# Side-chain changes in a minibinder against a Legionella ATPase

The target was an ATPase from Legionella.

Target sequence: MKTNFFILTGGPGTGKTSVLTSLSQKGYLTVPEVARDIIKEQHSMGGDALHTGDRDAFLELMLRHSLSDYKMMQTQQDVVFFDRGMPDLAAYAKAFCHKEHQQVNQAVIQYRYNQKVFMFPPWKTIYTNDSERRQDFAESVDTYNALKEAYQQWGYTLIDVPFLDVEDRVSFILKTITP

Starting binder sequence: MRRRERLERLLRAYLRAIARAKTFREKYRLYQLFKKFFLFDPELFERFIREVLRALRRFRRRRR

Backbone model:
């Protein structure tokens, strides 16, 4: 079933956050990524449900949040932009928890987004010319390829967002979702 | 007073604030803000989510 839910995904430092901020300022419904809130709250409480600690607990919290946010938007008929989606959690489970996670995989199958997924590829000029930044770029390319493979596994079509300024990227996305 | 009892009082107060909000956007903003306080108590988190969903389903049928 085609949905009005569009995922924006990609690695860090790809400009995704600025695009989501602009969409939100233009009045579109946006759903924030779940990890940031979990990290903030774990740090404030001294918990270890984090990437650097108990990764299984971190994943379970991310799934809980993601399901909650998805269900909150189900009554909406207008476009909703999601900052990452449940396929990102399935990729996380494979890469960092070293297992297929049945509950996450079931959620990916059951709670679908629009087939068009916006991928933010790494942008070489953002990573500058020093050697540490070149290593970070290579890791960002690896993240991009892993996410691309994961989303394709779940039947999504990835559309690379072109290397443009924020408002032209927003225009590209809005044109692409218009029938 | 126990931490759980404080969280239950917060839960009821937050549900009232969400019910008073007049638009979906206001309700959703409050939901995003308030769910953080219950994230690590699965029982209260699921109860909060269930009650917010109930309120949003009633709200969706209004035209103005």
């Amino acid at each position: 079933m085609k949905t009005n839910f569009f995922i924006l995904t990609g690695g860090p430092g790809t400009g995704k956050t600025s695009v989501l901020t602009s969409l939100s300022q233009k009045g579109y419904l946006t759903v924030p990524e779940v990890a940031r809130d979990i990290i903030k709250e774990q740090h404030s409480m001294g918990g270890d449900a984090l990437h650097t600690g108990d990764r299984d607990a971190f994943l379970e919290l991310m799934l809980r949040h993601s399901l909650s946010d998805y269900k909150m938007m189900q009554t909406q008929q207008d476009v909703v932009f999601f900052d990452r989606g449940m396929p990102d959690l399935a990729a996380y489970a494979k890469a960092f928890c070293h297992k297929e996670h049945q509950q996450v995989n079931q959620a990916v199958i059951q709670y679908r987004y629009n087939q068009k997924v916006f991928m933010f590829p790494p942008w070489k000029t953002i990573y500058t010319n020093d050697s540490e930044r070149r290593q970070d770029f290579a890791e960002s390319v690896d993240t991009y390829n892993a996410l691309k493979e994961a989303y394709q596994q779940w039947g999504y079509t990835l559309i690379d967002v072109p290397f443009l300024d924020v408002e032209d990227r927003v225009s590209f996305i809005l044109k692409t979702i218009t029938p | 007073m126990r931490r759980r009892e404080r969280l239950e009082r917060l839960l009821r107060a937050y549900l009232r604030a969400i019910a008073r909000a007049k638009t979906f956007r206001e309700k959703y903003r409050l939901y995003q803000l308030f769910k953080k306080f219950f994230l690590f108590d699965p029982e209260l988190f699921e109860r909060f989510i269930r009650e917010v969903l109930r309120a949003l389903r009633r709200f969706r049928r209004r035209r103005r």

All structures and effects on binding described here were computational predictions, and none was measured.

## Trial 1: Y31D/L53I

In the starting design, the first reference, binder Tyr31 hydrogen-bonded to target Ser68 and Asp69 and lay against Met72, while binder Leu53 touched target Lys71 and Met72. The predicted verdict on Y31D/L53I was a large loss. The binder could not be placed reliably. An aspartate near target Asp69 may have been repelled, although the two changes were not separated.

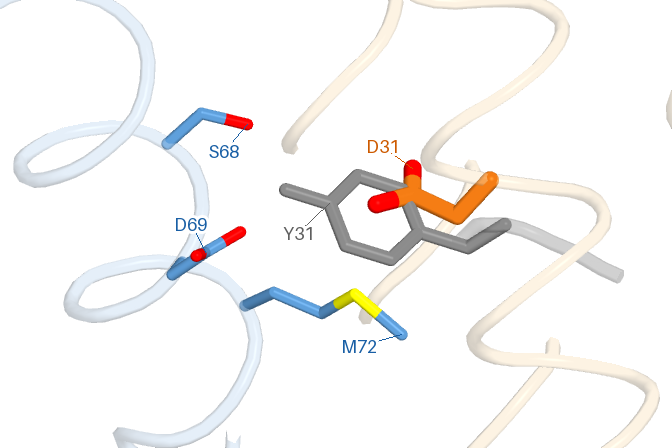
Y31D beside target Ser68, Asp69 and Met72, with the old side chain in gray, the new one in orange and target residues in blue. Each close-up shows one of several predicted models, with close polar atoms joined by dashes; only those that persist from model to model count as bonds in the text.

## Trial 2: Y28E/R57G

Binder Tyr28, in helix 2, hydrogen-bonded to the backbone of target Thr30 and rested on Met73; binder Arg57 had no stable partner. The outcome of Y28E/R57G was a large loss of predicted binding. Glu28 reached target Met72 and Met73 without the backbone bond, and binder Val52 left Met72. A carboxylate probably suited these methionines poorly, and glycine may have weakened helix 3.

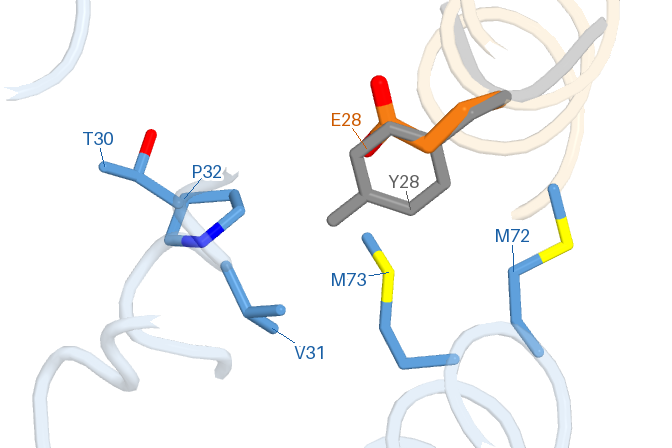
Y28E with target Thr30, Met72 and Met73.

## Trial 3: F24Q/K36F

Binder Phe24 sat against target Leu29, Met73 and Gln76, and binder Lys36 against target Glu41. In the F24Q/K36F variant, predicted recognition was far poorer. No dependable binding arrangement emerged. Losing either a ring on a largely nonpolar patch or a positive charge near an acid could have contributed.

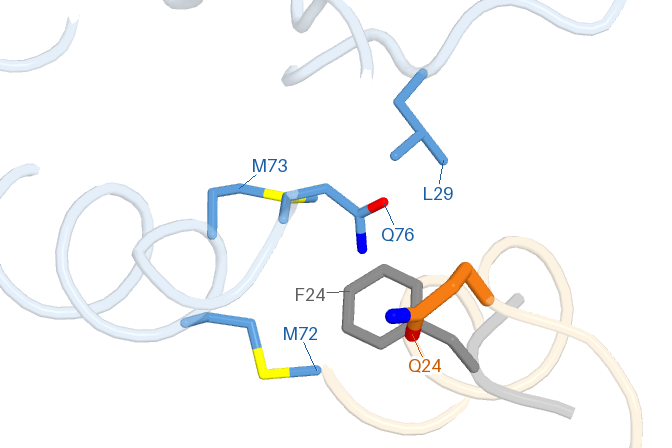
F24Q with target Leu29, Met73 and Gln76.

## Trial 4: F24Y/L56Y

This trial added a hydroxyl to binder Phe24, beside target Leu29 and Met73, and replaced binder Leu56, which touched target Met72. The computed verdict was a large loss. The binder's position became uncertain, so contacts could not explain the result.

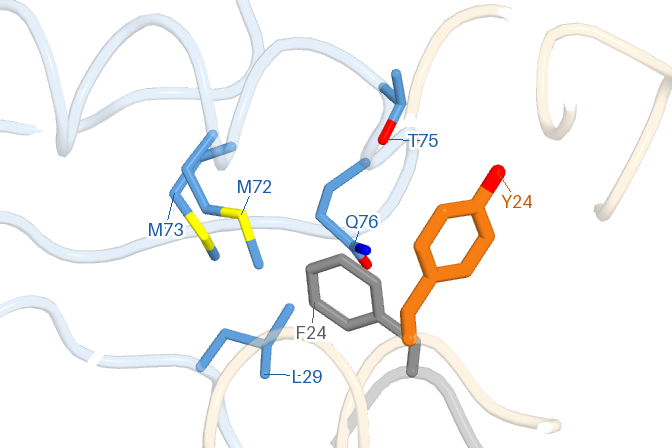
F24Y with target Leu29, Met73 and Gln76.

## Trial 5: K36M/L56F

Binder Lys36 and Leu56 touched target Glu41 and Met72, respectively. The outcome of K36M/L56F was a loss of predicted binding. Met36 shifted to target Asp37 and Ile38, while Phe56 stayed on Met72. Removing a positive charge near two acids was a plausible cost, as was the added bulk at position 56.

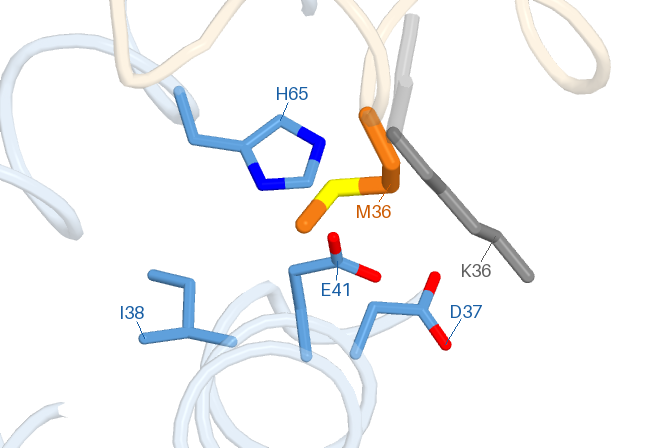
K36M with target Asp37, Ile38 and Glu41.

## Trial 6: R25H/Q32Y

Binder Arg25 hydrogen-bonded to the backbone of target Gly27 and touched Leu29; binder Gln32 lay on target Pro32 and hydrogen-bonded to Asp69. In the R25H/Q32Y variant, modelled recognition was poorer. His25 kept only Leu29, Tyr32 stayed on Pro32 but bonded to target Asp37, and binder Val52 lost target Met72. Histidine may have been too short for the backbone bond, or tyrosine large enough to shift the helices.

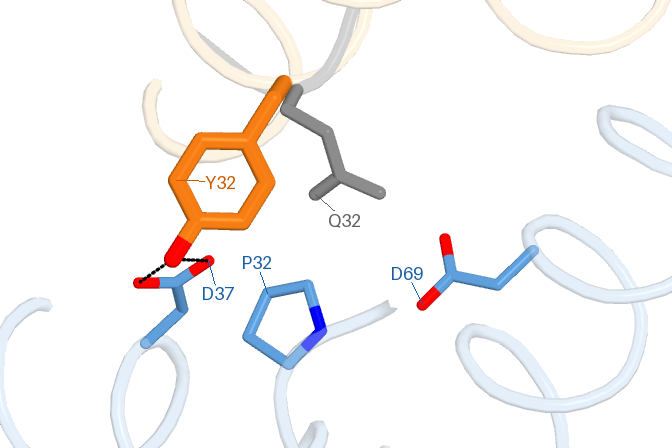
Q32Y with target Pro32, Asp37 and Asp69.

## Trial 7: F24I/F40W

Binder Phe24 covered target Leu29 and Met73, while Phe40, in the binder's loop, met target Glu41, Gln42, Met45 and Leu61. For F24I/F40W, the predicted verdict was a large loss. The complex could not be modelled with confidence. Both side chains remained hydrophobic, which suggested that shape mattered at one or both sites.

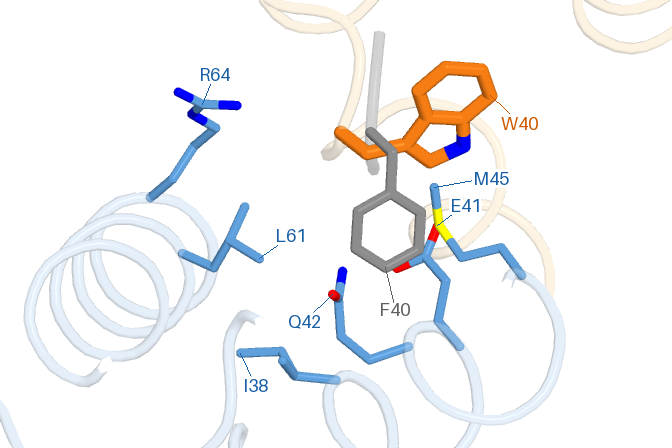
F40W with target Glu41, Gln42, Met45 and Leu61.

## Trial 8: F24L/F45D

Binder Phe24, on the target's Leu29 and Met73, was changed together with helix 3 residue Phe45, which lay along target Arg64 and Ser68. The outcome was a large drop in predicted binding. Leu24 only grazed target Gln76, Asp45 formed a salt bridge with Arg64, and binder Tyr28 and Lys35 lost their hydrogen bonds. The new charge pair apparently could not replace the packing of the rings.

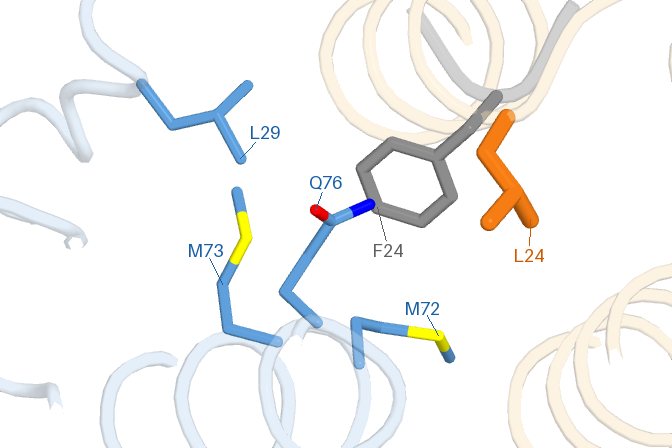
F24L with target Leu29, Met73 and Gln76.

## Trial 9: Y28F/L53F

Binder Tyr28 bonded to the target's Thr30 backbone, and binder Leu53 spanned target Lys71 and Met72. In the Y28F/L53F variant, predicted recognition was much poorer. Phe28 touched target Val31 and Met73, Phe53 kept only Met72, and binder Arg25 left target Leu29. The missing hydroxyl or a poorly fitting ring at position 53 could have been responsible; this trial did not distinguish them.

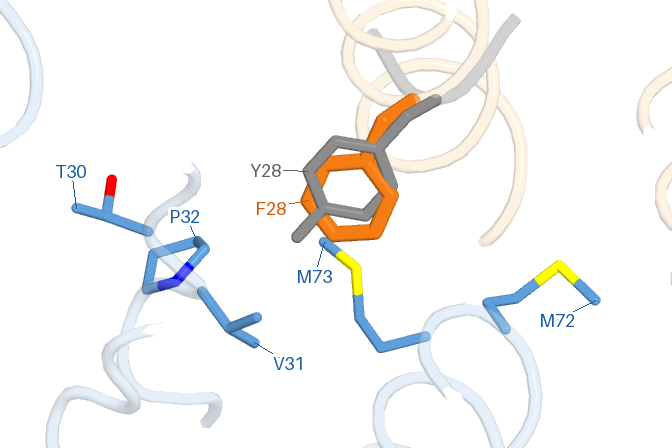
Y28F with target Thr30, Val31 and Met73.

## Trial 10: Y28A/F40N

Two binder rings were removed: Tyr28, beside target Thr30 and Met73, and Phe40, beside target Met45 and Leu61. The computed verdict was a large loss. Ala28 scarcely reached target Met72 and Met73, and Asn40 made only a hydrogen bond to target Gln42. The smaller side chains probably left nonpolar surface uncovered.

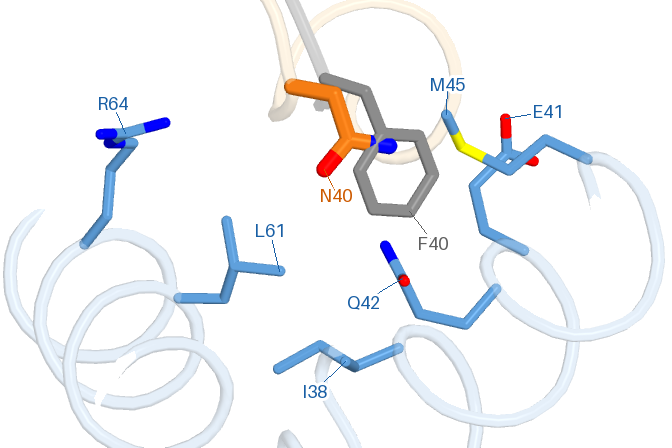
F40N with target Gln42, Met45 and Leu61.

## Trial 11: L39G/I49R

Binder loop residue Leu39 nestled among target Ile38, Leu61 and His65, its backbone bonded to Arg64, and binder Ile49 touched target Ser68. The outcome of L39G/I49R was a large loss of expected binding. No reliable placement was found. Glycine presumably gave up packing and loosened the loop, while arginine may have been hard to accommodate at position 49.

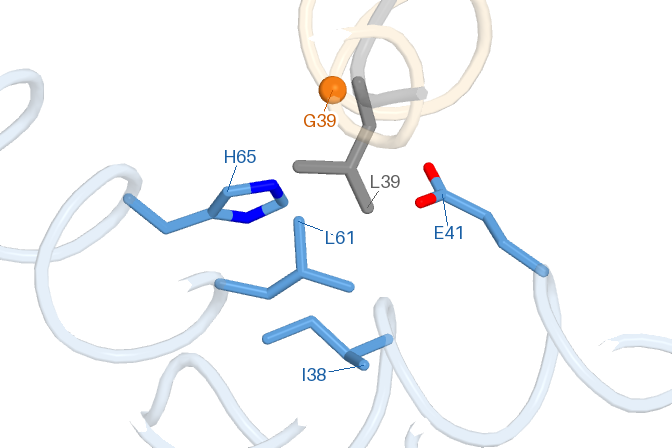
L39G with target Ile38, Leu61 and His65.

## Trial 12: F24Y/L53K

Binder Phe24 contacted target Leu29, Met73 and Gln76, and binder Leu53 contacted target Lys71 and Met72. In the F24Y/L53K variant, predicted recognition was poorer. Tyr24 retained only Leu29, and Lys53 kept Lys71 but traded Met72 for a hydrogen bond to target Gln74. Binder Arg25 and Phe45 also lost packing. Added polarity seemed to cost more nonpolar contact than the new bond repaid.

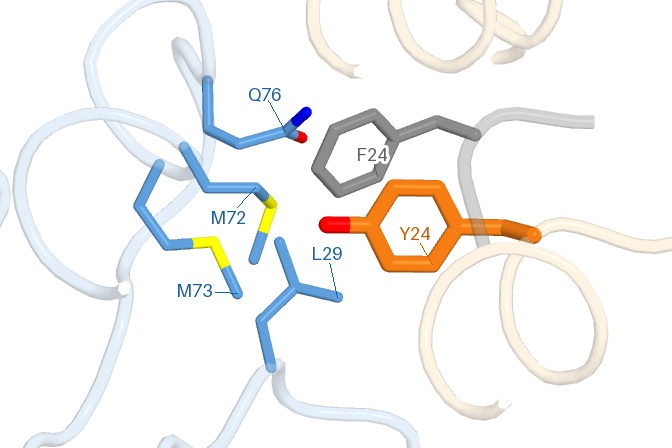
F24Y with target Leu29, Met72, Met73 and Gln76.

## Trial 13: Q32L/I49V

Binder Gln32 rested on target Pro32 and bonded to Asp69, while binder Ile49 touched target Ser68. The predicted verdict on Q32L/I49V was a gain, and this variant became the reference. Leu32 kept Pro32 without the hydrogen bond, and Val49 touched target Met72 as well as Ser68. Leucine may have matched the nonpolar proline without the bulk of tyrosine, and valine may have let helix 3 settle closer. Neither change was tested alone.

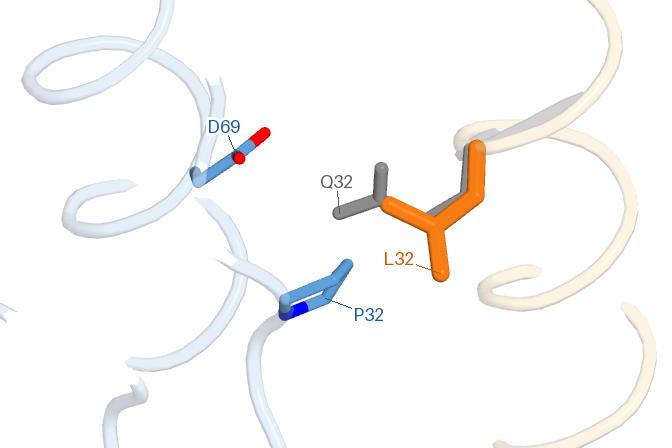
Q32L with target Pro32 and Asp69.

## Trial 14: L39M/P42N

Binder Leu39 touched target Ile38, Leu61 and His65 and bonded through its backbone to Arg64, which binder Pro42 also touched. The outcome of L39M/P42N was a gain in predicted binding, and both changes were carried into the reference.

Met39 lay across target Asp37, Ile38, Glu41 and His65, and Asn42 both touched and hydrogen-bonded to Arg64. Binder Lys36 gained a salt bridge with Asp37 and binder Phe45 reached His65, although binder Tyr31 and Lys35 gave up some contacts. Flexible methionine, the replacement of proline with a hydrogen-bonding residue, or both may have let the loop seat better.

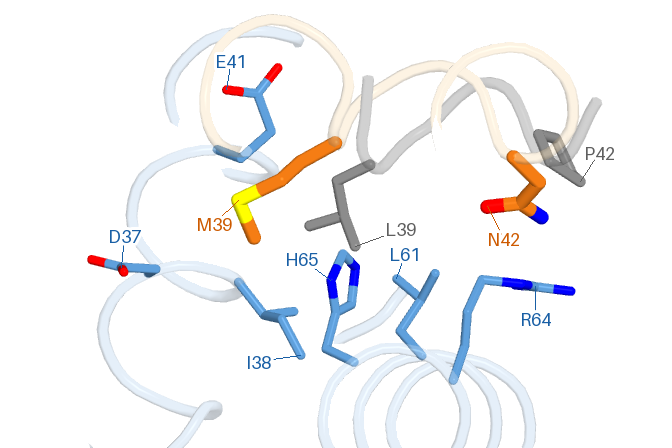
L39M/P42N with target Asp37, Ile38, Glu41, Arg64 and His65.

## Trial 15: Y28F/E46D

In the new reference, binder Tyr28 still bonded to the target's Thr30 backbone, and binder Glu46 lay against target Arg64 in a salt bridge. In the Y28F/E46D variant, predicted recognition was essentially intact, and the reference was kept. Phe28 contacted target Val31, Met72 and Met73, Asp46 preserved the bridge, and binder Arg25 gained a bond to the backbone of the target's own Tyr28. The hydroxyl thus appeared dispensable here. This cast suspicion on L53F in trial 9, although the reference had since changed.

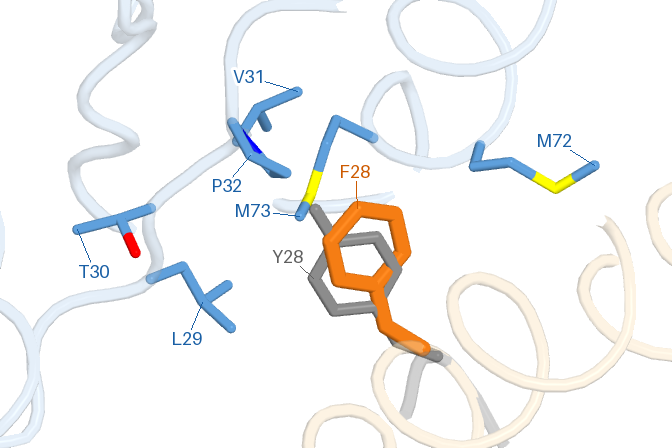
Y28F with target Thr30, Val31, Met72 and Met73.

## Trial 16: Y28T/L56K

Binder Tyr28 engaged target Thr30 and Met73, and binder Leu56 rested on target Met72. For Y28T/L56K, the computed verdict was a large loss. Thr28 hydrogen-bonded to target Gln76, and Lys56 to target Thr75 and the Met72 backbone. However, binder Phe24 moved off target Leu29 and Met73 toward Thr75. The extra hydrogen bonds probably did not offset the lost aromatic packing.

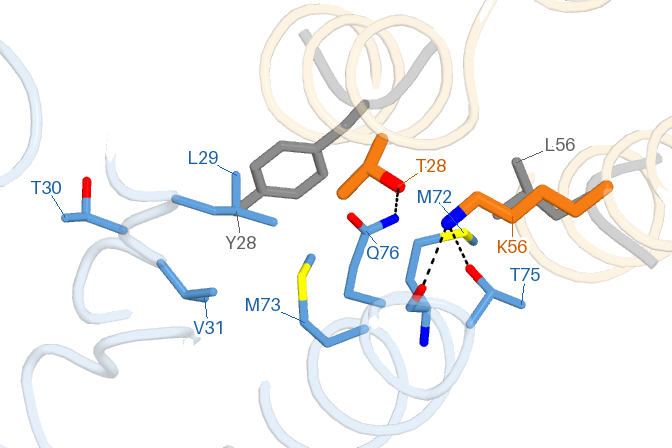
Y28T/L56K with target Leu29, Met72, Met73, Thr75 and Gln76.

## Final design: Q32L/L39M/P42N/I49V

The best design came from trial 14 and included the changes of trial 13. It was predicted to bind far better than the starting design, and its interface was modelled with confidence.

Final binder sequence: MRRRERLERLLRAYLRAIARAKTFREKYRLYLLFKKFFMFDNELFERFVREVLRALRRFRRRRR

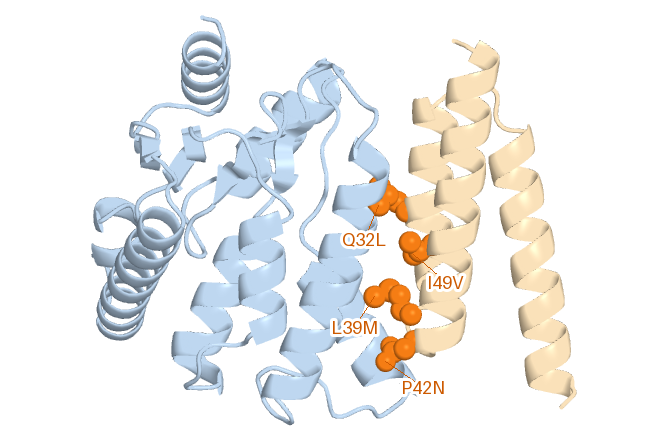
The final complex, with the target in pale blue, the binder in pale orange and the side chains of Q32L/L39M/P42N/I49V as orange spheres.

## What the predictions favored

The predictions favored nonpolar cover over target Leu29, Met72 and Met73. Binder helix 2 supplied Phe24, an aromatic ring at position 28, and Tyr31, which also hydrogen-bonded to target Ser68 and Asp69. Helix 3 surrounded Met72 with the aliphatic Val49, Val52, Leu53 and Leu56. Elsewhere, the preferred binder placed Leu32 on target Pro32, Met39 on target Ile38 and His65, Phe40 on target Met45, and Phe45 along target Arg64, His65 and Ser68.

The favored polar residues complemented the target: binder Lys35 and Lys36 paired with target Asp69 and Asp37, binder Arg25 bonded to the target's Gly27 backbone, and binder Asn42 and an acid at position 46 engaged target Arg64.

Because changes were always paired, evidence on single positions was indirect. The predictions disfavored variants that replaced binder Phe24 or Phe40, removed the ring at position 28, 31 or 45, put glycine at 39, or placed aromatic or charged residues at 53 or 56. New hydrogen bonds and salt bridges did not rescue variants that gave up this nonpolar packing.